Engineer: What does the starting design look like on its target?
The target, a DUF4258 domain-containing protein from Candidatus Uhrbacteria: MDVRFTRHAKNRMRWRGITKTEVQSVLSNPDAVERLSQDKKNYFKIISKRRIRVTAIQEERELVVITAVVK
The starting nanobody, numbered sequentially rather than by an antibody scheme: EVQLQASGGGLVQAGGSLRLSCAASGSKFAPVSMAWYRQSPGKERELVAKSGIITTTYADSVKGRFTISNDAAKNTVDLQMNSLKPEDTAVYYCNAEVPKRGPWGGDRDNVWGQGTQVTVSS

Analyst: CDR1 lies along the target strand at A32 to E34. CDR2 touches target M1, V3, L27, S28, P30 and Y43, CDR3 reaches around target F44, and the framework meets target R35. All structures and binding effects here are computed and await experimental testing.

Engineer: Could F29N, A30Y and P99A together weaken the interaction?

Analyst: Unlikely; they should strengthen it, giving a new working design. In CDR1, Y30 keeps the backbone hydrogen bond to target V33 and adds packing against target R35 and K41, whose long side chains suit an aromatic ring. N29 gives up most of phenylalanine's contact, while A99 in CDR3 still touches target A32. No mutation can take individual credit.

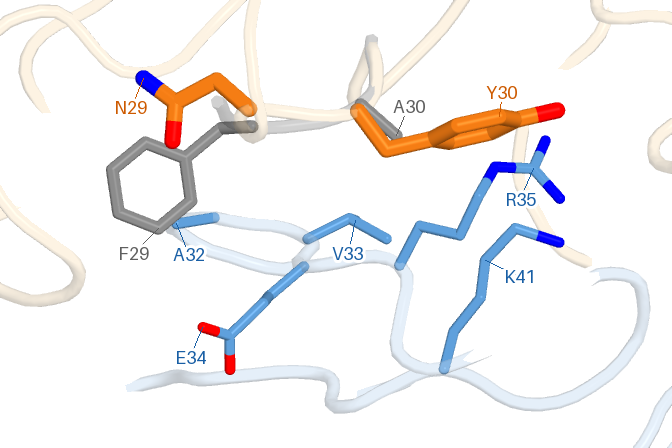
A30Y and F29N near target V33, R35 and K41, with old side chains gray, new ones orange and target residues blue. Dashes in these pictures mark polar contacts in a single prediction; the text counts only contacts that most of the models share.

Engineer: Is it correct that G52K outperforms the working design?

Analyst: No, predicted binding is on par, so it isn't kept. This CDR2 glycine has no steady contact, and lysine only grazes target S28 and N29.

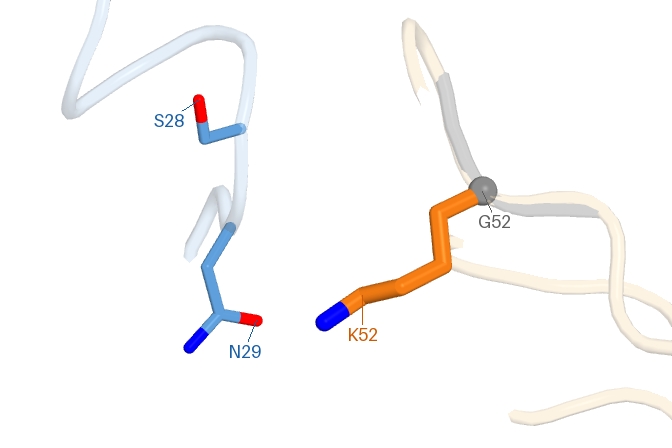
G52K beside target S28 and N29.

Engineer: True or false: P103L, G106P and R108S change binding very little.

Analyst: False; predicted binding deteriorates sharply, with no reliable pose. In the working design's CDR3, P103 rests on target F44, G106 brushes target D31, and R108 hydrogen-bonds to target N29 and P30. Moving proline may reshape the loop, and serine lacks arginine's reach.

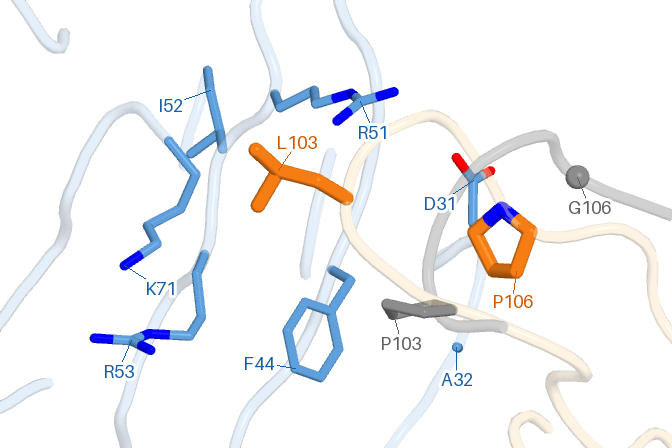
P103L and G106P laid onto the earlier pose, near target D31 and F44.

Engineer: Does G102Y hold onto the target as well as before?

Analyst: Just as well, by prediction, and glycine stays. Where this CDR3 glycine skims target A32, tyrosine packs against target A32, E34 and F44 and hydrogen-bonds to E34. The extra contacts bring no clear gain.

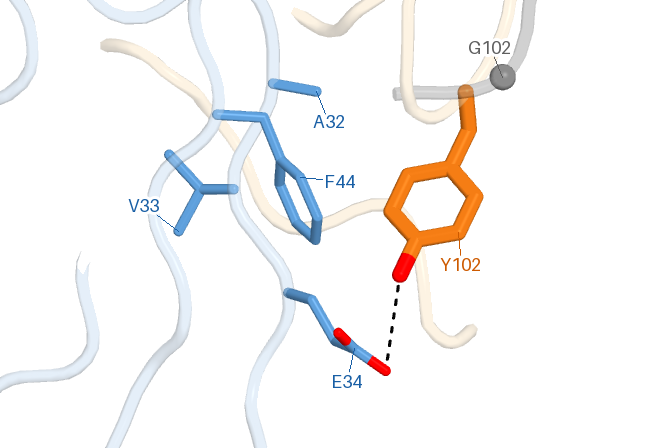
G102Y beside target A32, E34 and F44.

Engineer: Tell me whether P31S gains or loses affinity.

Analyst: It loses a great deal of predicted affinity, and its placement becomes uncertain. P31 hardly touches target V33, so contacts don't explain this. Its rigid ring may hold CDR1 in shape for pairing with the target strand.

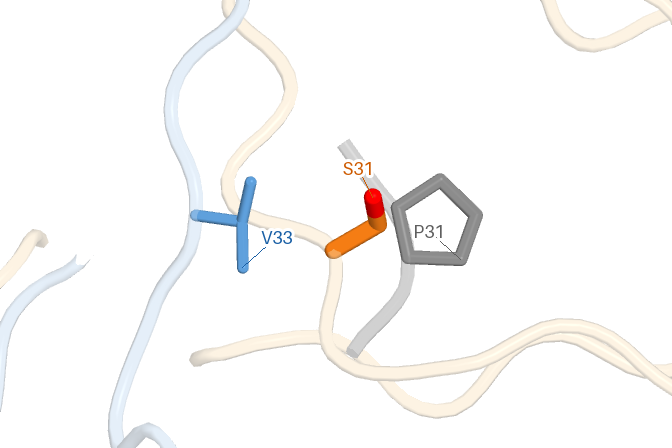
P31S beside target V33.

Engineer: How would you describe the impact of P103V, W104D and G105I?

Analyst: Strongly negative, most likely. V103 loses target F44. D104 trades tryptophan's broad packing, including target F44, I46 and K71, for a salt bridge with target R51. I105 loses glycine's backbone hydrogen bond to target D31. The new charge pair apparently cannot offset these combined changes.

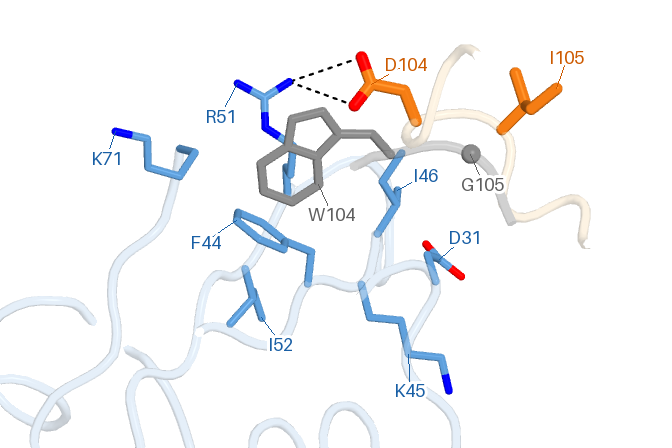
W104D and G105I near target D31, F44, I46 and R51.

Engineer: Could A99H weaken the interaction?

Analyst: Yes, it likely does, so alanine stays. Both side chains pack against target A32, and the contacts show no obvious cause. A larger, polar ring may fit this spot less comfortably.

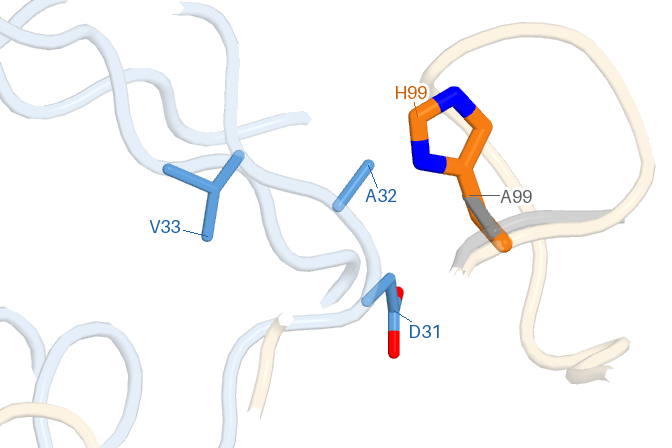
A99H near target D31, A32 and V33.

Engineer: Would G52K, Y58L and D109Y together outperform the working design?

Analyst: Yes, in the predictions, and all are carried forward. K52 now hydrogen-bonds to target N29, while binder R108 loses its bond there. Binder A24 gains a backbone hydrogen bond to target R35. Positions 58 and 109 have no steady contact before or after, but G52K alone was neutral, so they may help indirectly.

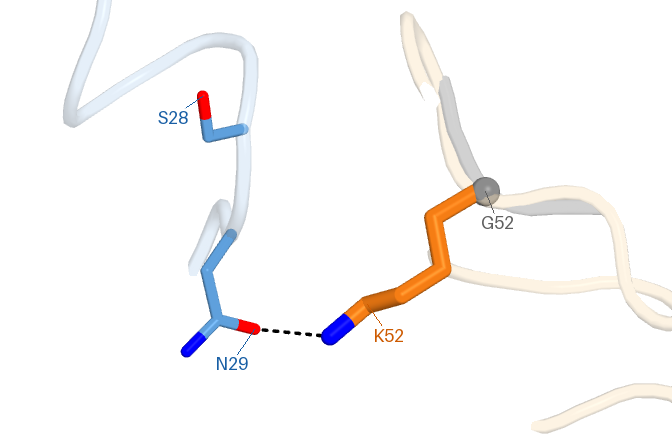
G52K near target S28 and N29.

Engineer: True or false: K28S, Y30G and I53V make little difference.

Analyst: False; modeled binding falls steeply. In CDR1, S28 loses lysine's salt bridge with target E34, and G30 loses tyrosine's packing on target V33, R35 and K41. Both keep their backbone hydrogen bonds, suggesting that strand pairing alone is insufficient. In CDR2, V53 retains target P30 and Y43 and adds L27.

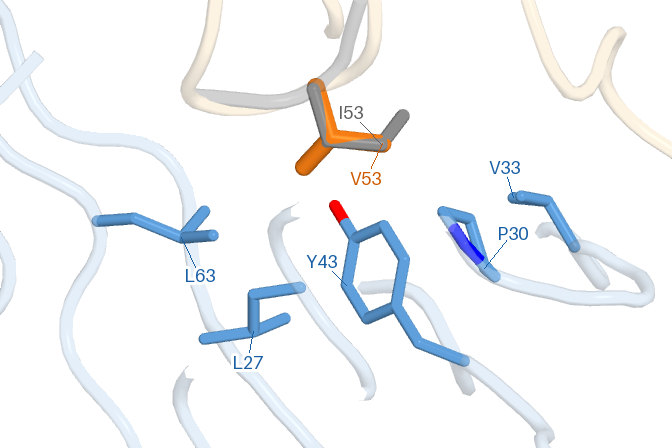
I53V near target L27, P30 and Y43.

Engineer: With P31S, V32W and K52V, does the nanobody hold on as well?

Analyst: No, it is predicted to hold far less well, without a dependable pose. Tryptophan replaces a small CDR1 valine resting on target P30 and A32, and V52 cannot make lysine's hydrogen bond to target N29. P31S was already damaging alone and could account for the result.

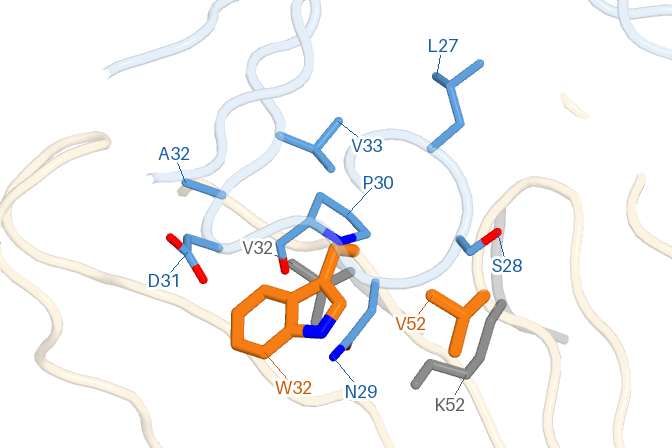
V32W and K52V near target N29, P30 and A32.

Engineer: Do K28S, W104I and R108G gain or lose affinity?

Analyst: They lose heavily in the model, which finds no convincing placement. They remove the lysine paired with target E34, the ring lying on target F44 and I46, and the arginine bonded to target P30's backbone. Their separate costs are unknown.

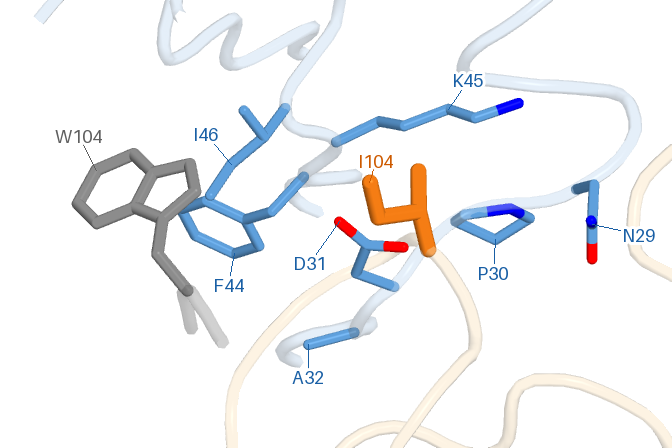
W104I laid onto the earlier pose, near target F44, K45 and I46.

Engineer: What impact does G102L have?

Analyst: Positive, most likely, and it joins the working design. Glycine's faint touch on target A32 gives way to packing against target E34, presumably along its carbon stem. Tyrosine also reached E34 earlier without a gain, so an aliphatic shape may matter more than contact alone.

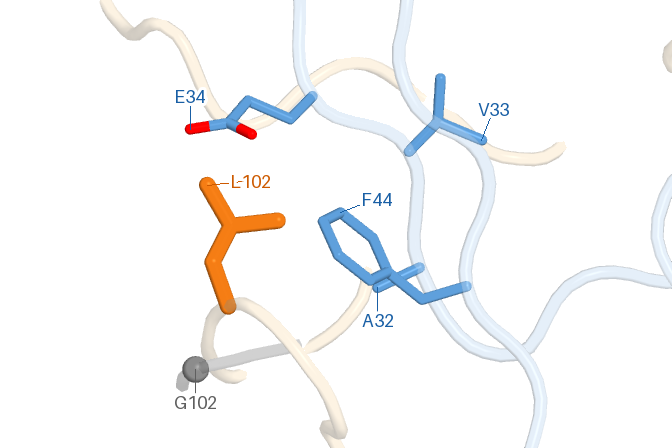
G102L beside target A32 and E34.

Engineer: Could W104F weaken the interaction?

Analyst: Unlikely; it should stay similar, and tryptophan remains. The smaller ring loses target K71 but still covers target F44, K45, I46 and R51. Framework N70 and N75 pick up contacts with target M1 and Q38, respectively.

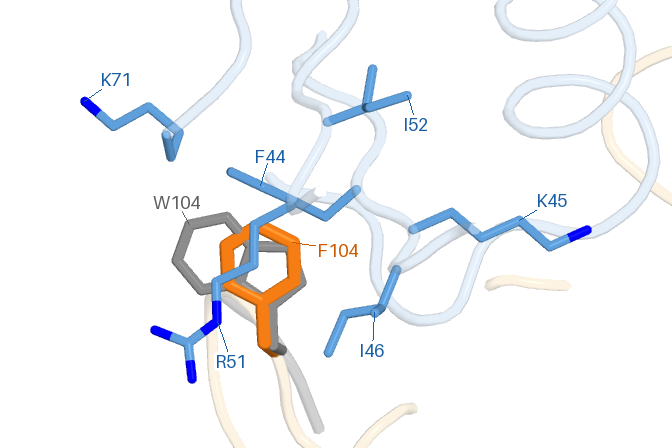
W104F near target F44, I46, R51 and K71.

Engineer: Is it correct that P31E, I53M and P103T improve on the working design?

Analyst: Incorrect; the variant is predicted to fare far worse, and its pose is unresolved. It swaps the branched isoleucine on target P30 and Y43 for flexible methionine and removes the prolines beside target V33 and F44. Looser loops are a plausible cause.

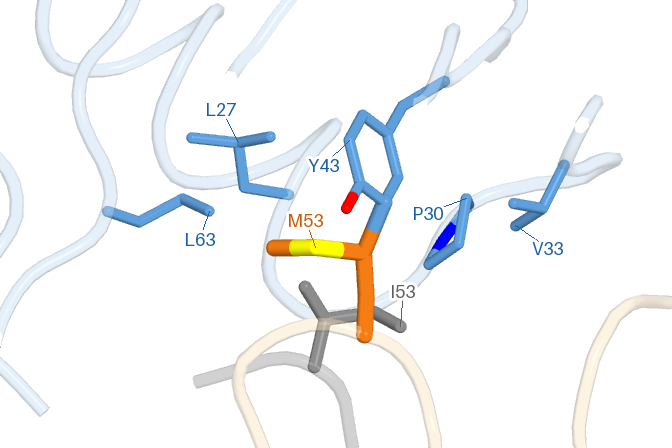
I53M near target P30 and Y43.

Engineer: True or false: V32W, K52Q and P103V barely alter binding.

Analyst: False; computed binding drops sharply. W32 keeps target P30 but trades A32 for N29, Q52 loses the hydrogen bond to target N29, and V103 leaves target F44. Binder I54 also loses target V3. Despite new contacts elsewhere, this suggests a less favorable seating, even with P31 intact.

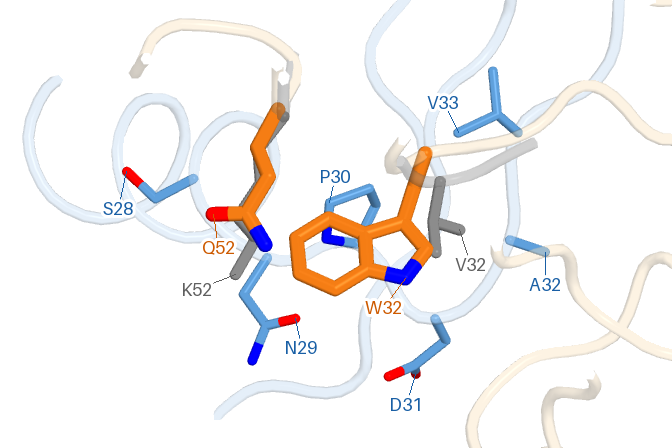
V32W and K52Q near target N29, P30 and A32.

Engineer: Does W104S still hold on as well?

Analyst: Yes, about as well in the predictions, though it isn't adopted. Serine gives up tryptophan's broad packing and only brushes target D31 and R51. Binder P103 now reaches target R51, and the framework adjusts, which may compensate. Losing the ring is therefore unlikely to explain the earlier combined losses by itself.

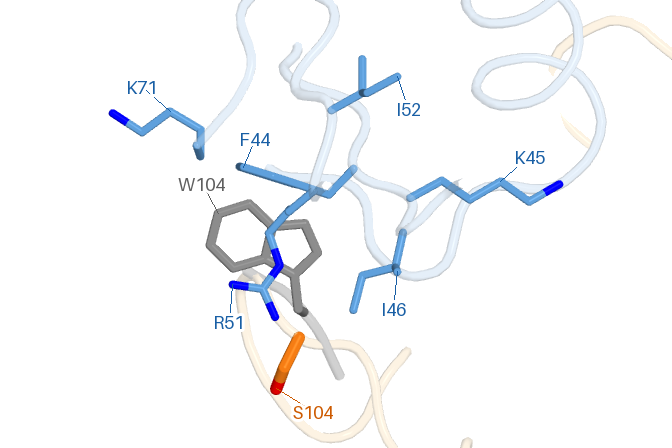
W104S near target F44, I46 and R51.

Engineer: Tell me whether L102I gains or loses affinity.

Analyst: Neither; predicted affinity is about unchanged, and leucine stays. Both pack against target E34, so either branching pattern seems to fit.

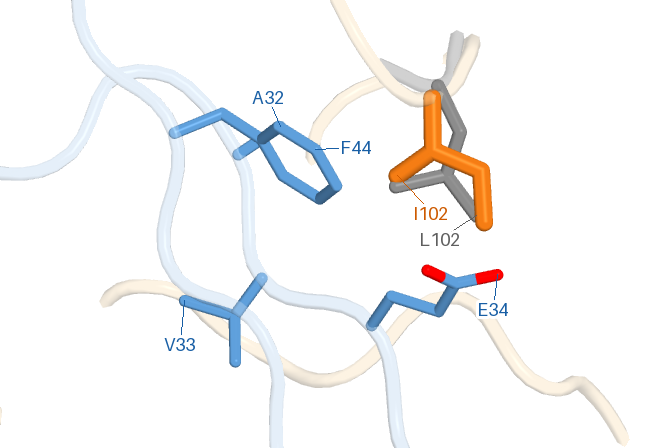
L102I beside target E34.

Engineer: How would you describe the impact of P31I, V32I and P103R?

Analyst: Very negative, most likely, with no trustworthy pose. Isoleucine adds bulk where valine meets target P30 and A32, and arginine puts a long, charged chain where proline meets target F44. Losing P31 may again be enough.

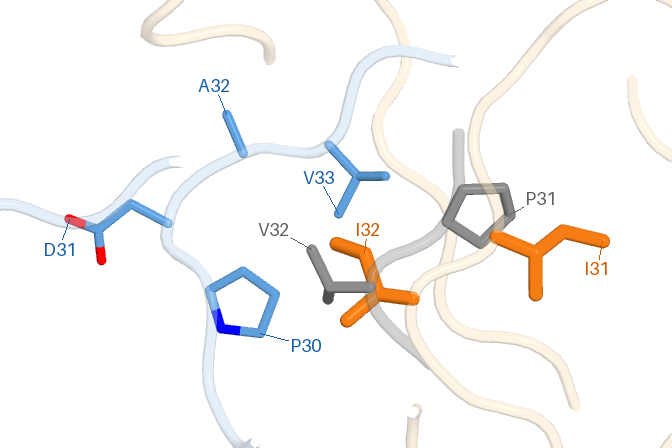
V32I and P31I near target P30, A32 and V33.

Engineer: Could N29W, I54L and R108Y weaken the interaction?

Analyst: Yes, they likely do, and they are set aside. W29 adds packing on target V33 and E34, but binder L102 loses E34, perhaps through competition. L54 keeps target V3, L27 and S28 while losing the backbone hydrogen bond to target M1. Y108 still bonds to target P30 and packs on D31, but loses the bond to target N29.

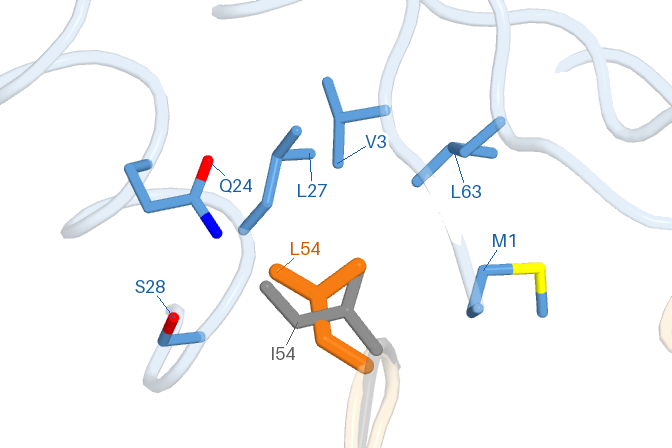
I54L near target M1, V3, L27 and S28.

Engineer: Which design comes out best?

Analyst: The one carrying F29N, A30Y, G52K, Y58L, P99A, G102L and D109Y. It has a confidently modeled interface and is predicted to bind far better than the start.
Its sequence: EVQLQASGGGLVQAGGSLRLSCAASGSKNYPVSMAWYRQSPGKERELVAKSKIITTTLADSVKGRFTISNDAAKNTVDLQMNSLKPEDTAVYYCNAEVAKRLPWGGDRYNVWGQGTQVTVSS

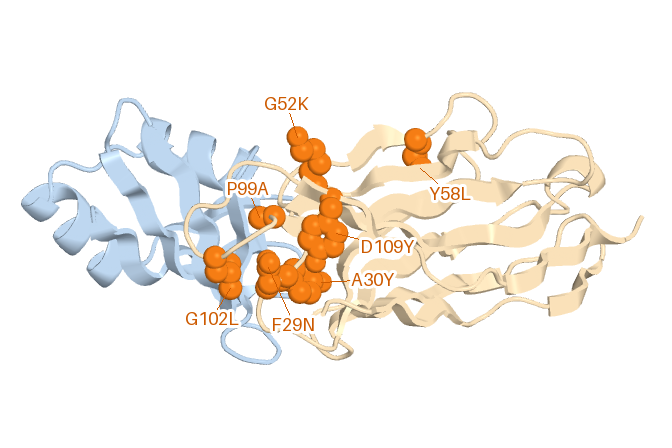
The final complex, with the target pale blue, the binder pale orange and changed side chains as orange spheres.

Engineer: What does this target want from a binder?

Analyst: The predictions favor CDR1 pairing through binder K28 and Y30 with the backbone of target R35 and V33, with tyrosine's ring against target R35 and K41. Compact hydrophobic residues at binder 32, 53 and 54 cover the surface from target V3 to P30 and Y43. Long hydrogen-bond donors at binder 52 and 108 reach target N29, though these preferences rest largely on combined mutations.

In CDR3, the models favor small alanine at 99 and leucine or isoleucine at 102, against target E34. Position 104 accepts phenylalanine or serine despite tryptophan's extensive contacts. Avoid histidine at 99, and keep proline at 31 and probably at 103, whose replacements all came with other mutations. Added contact alone is a poor guide to predicted binding on this target.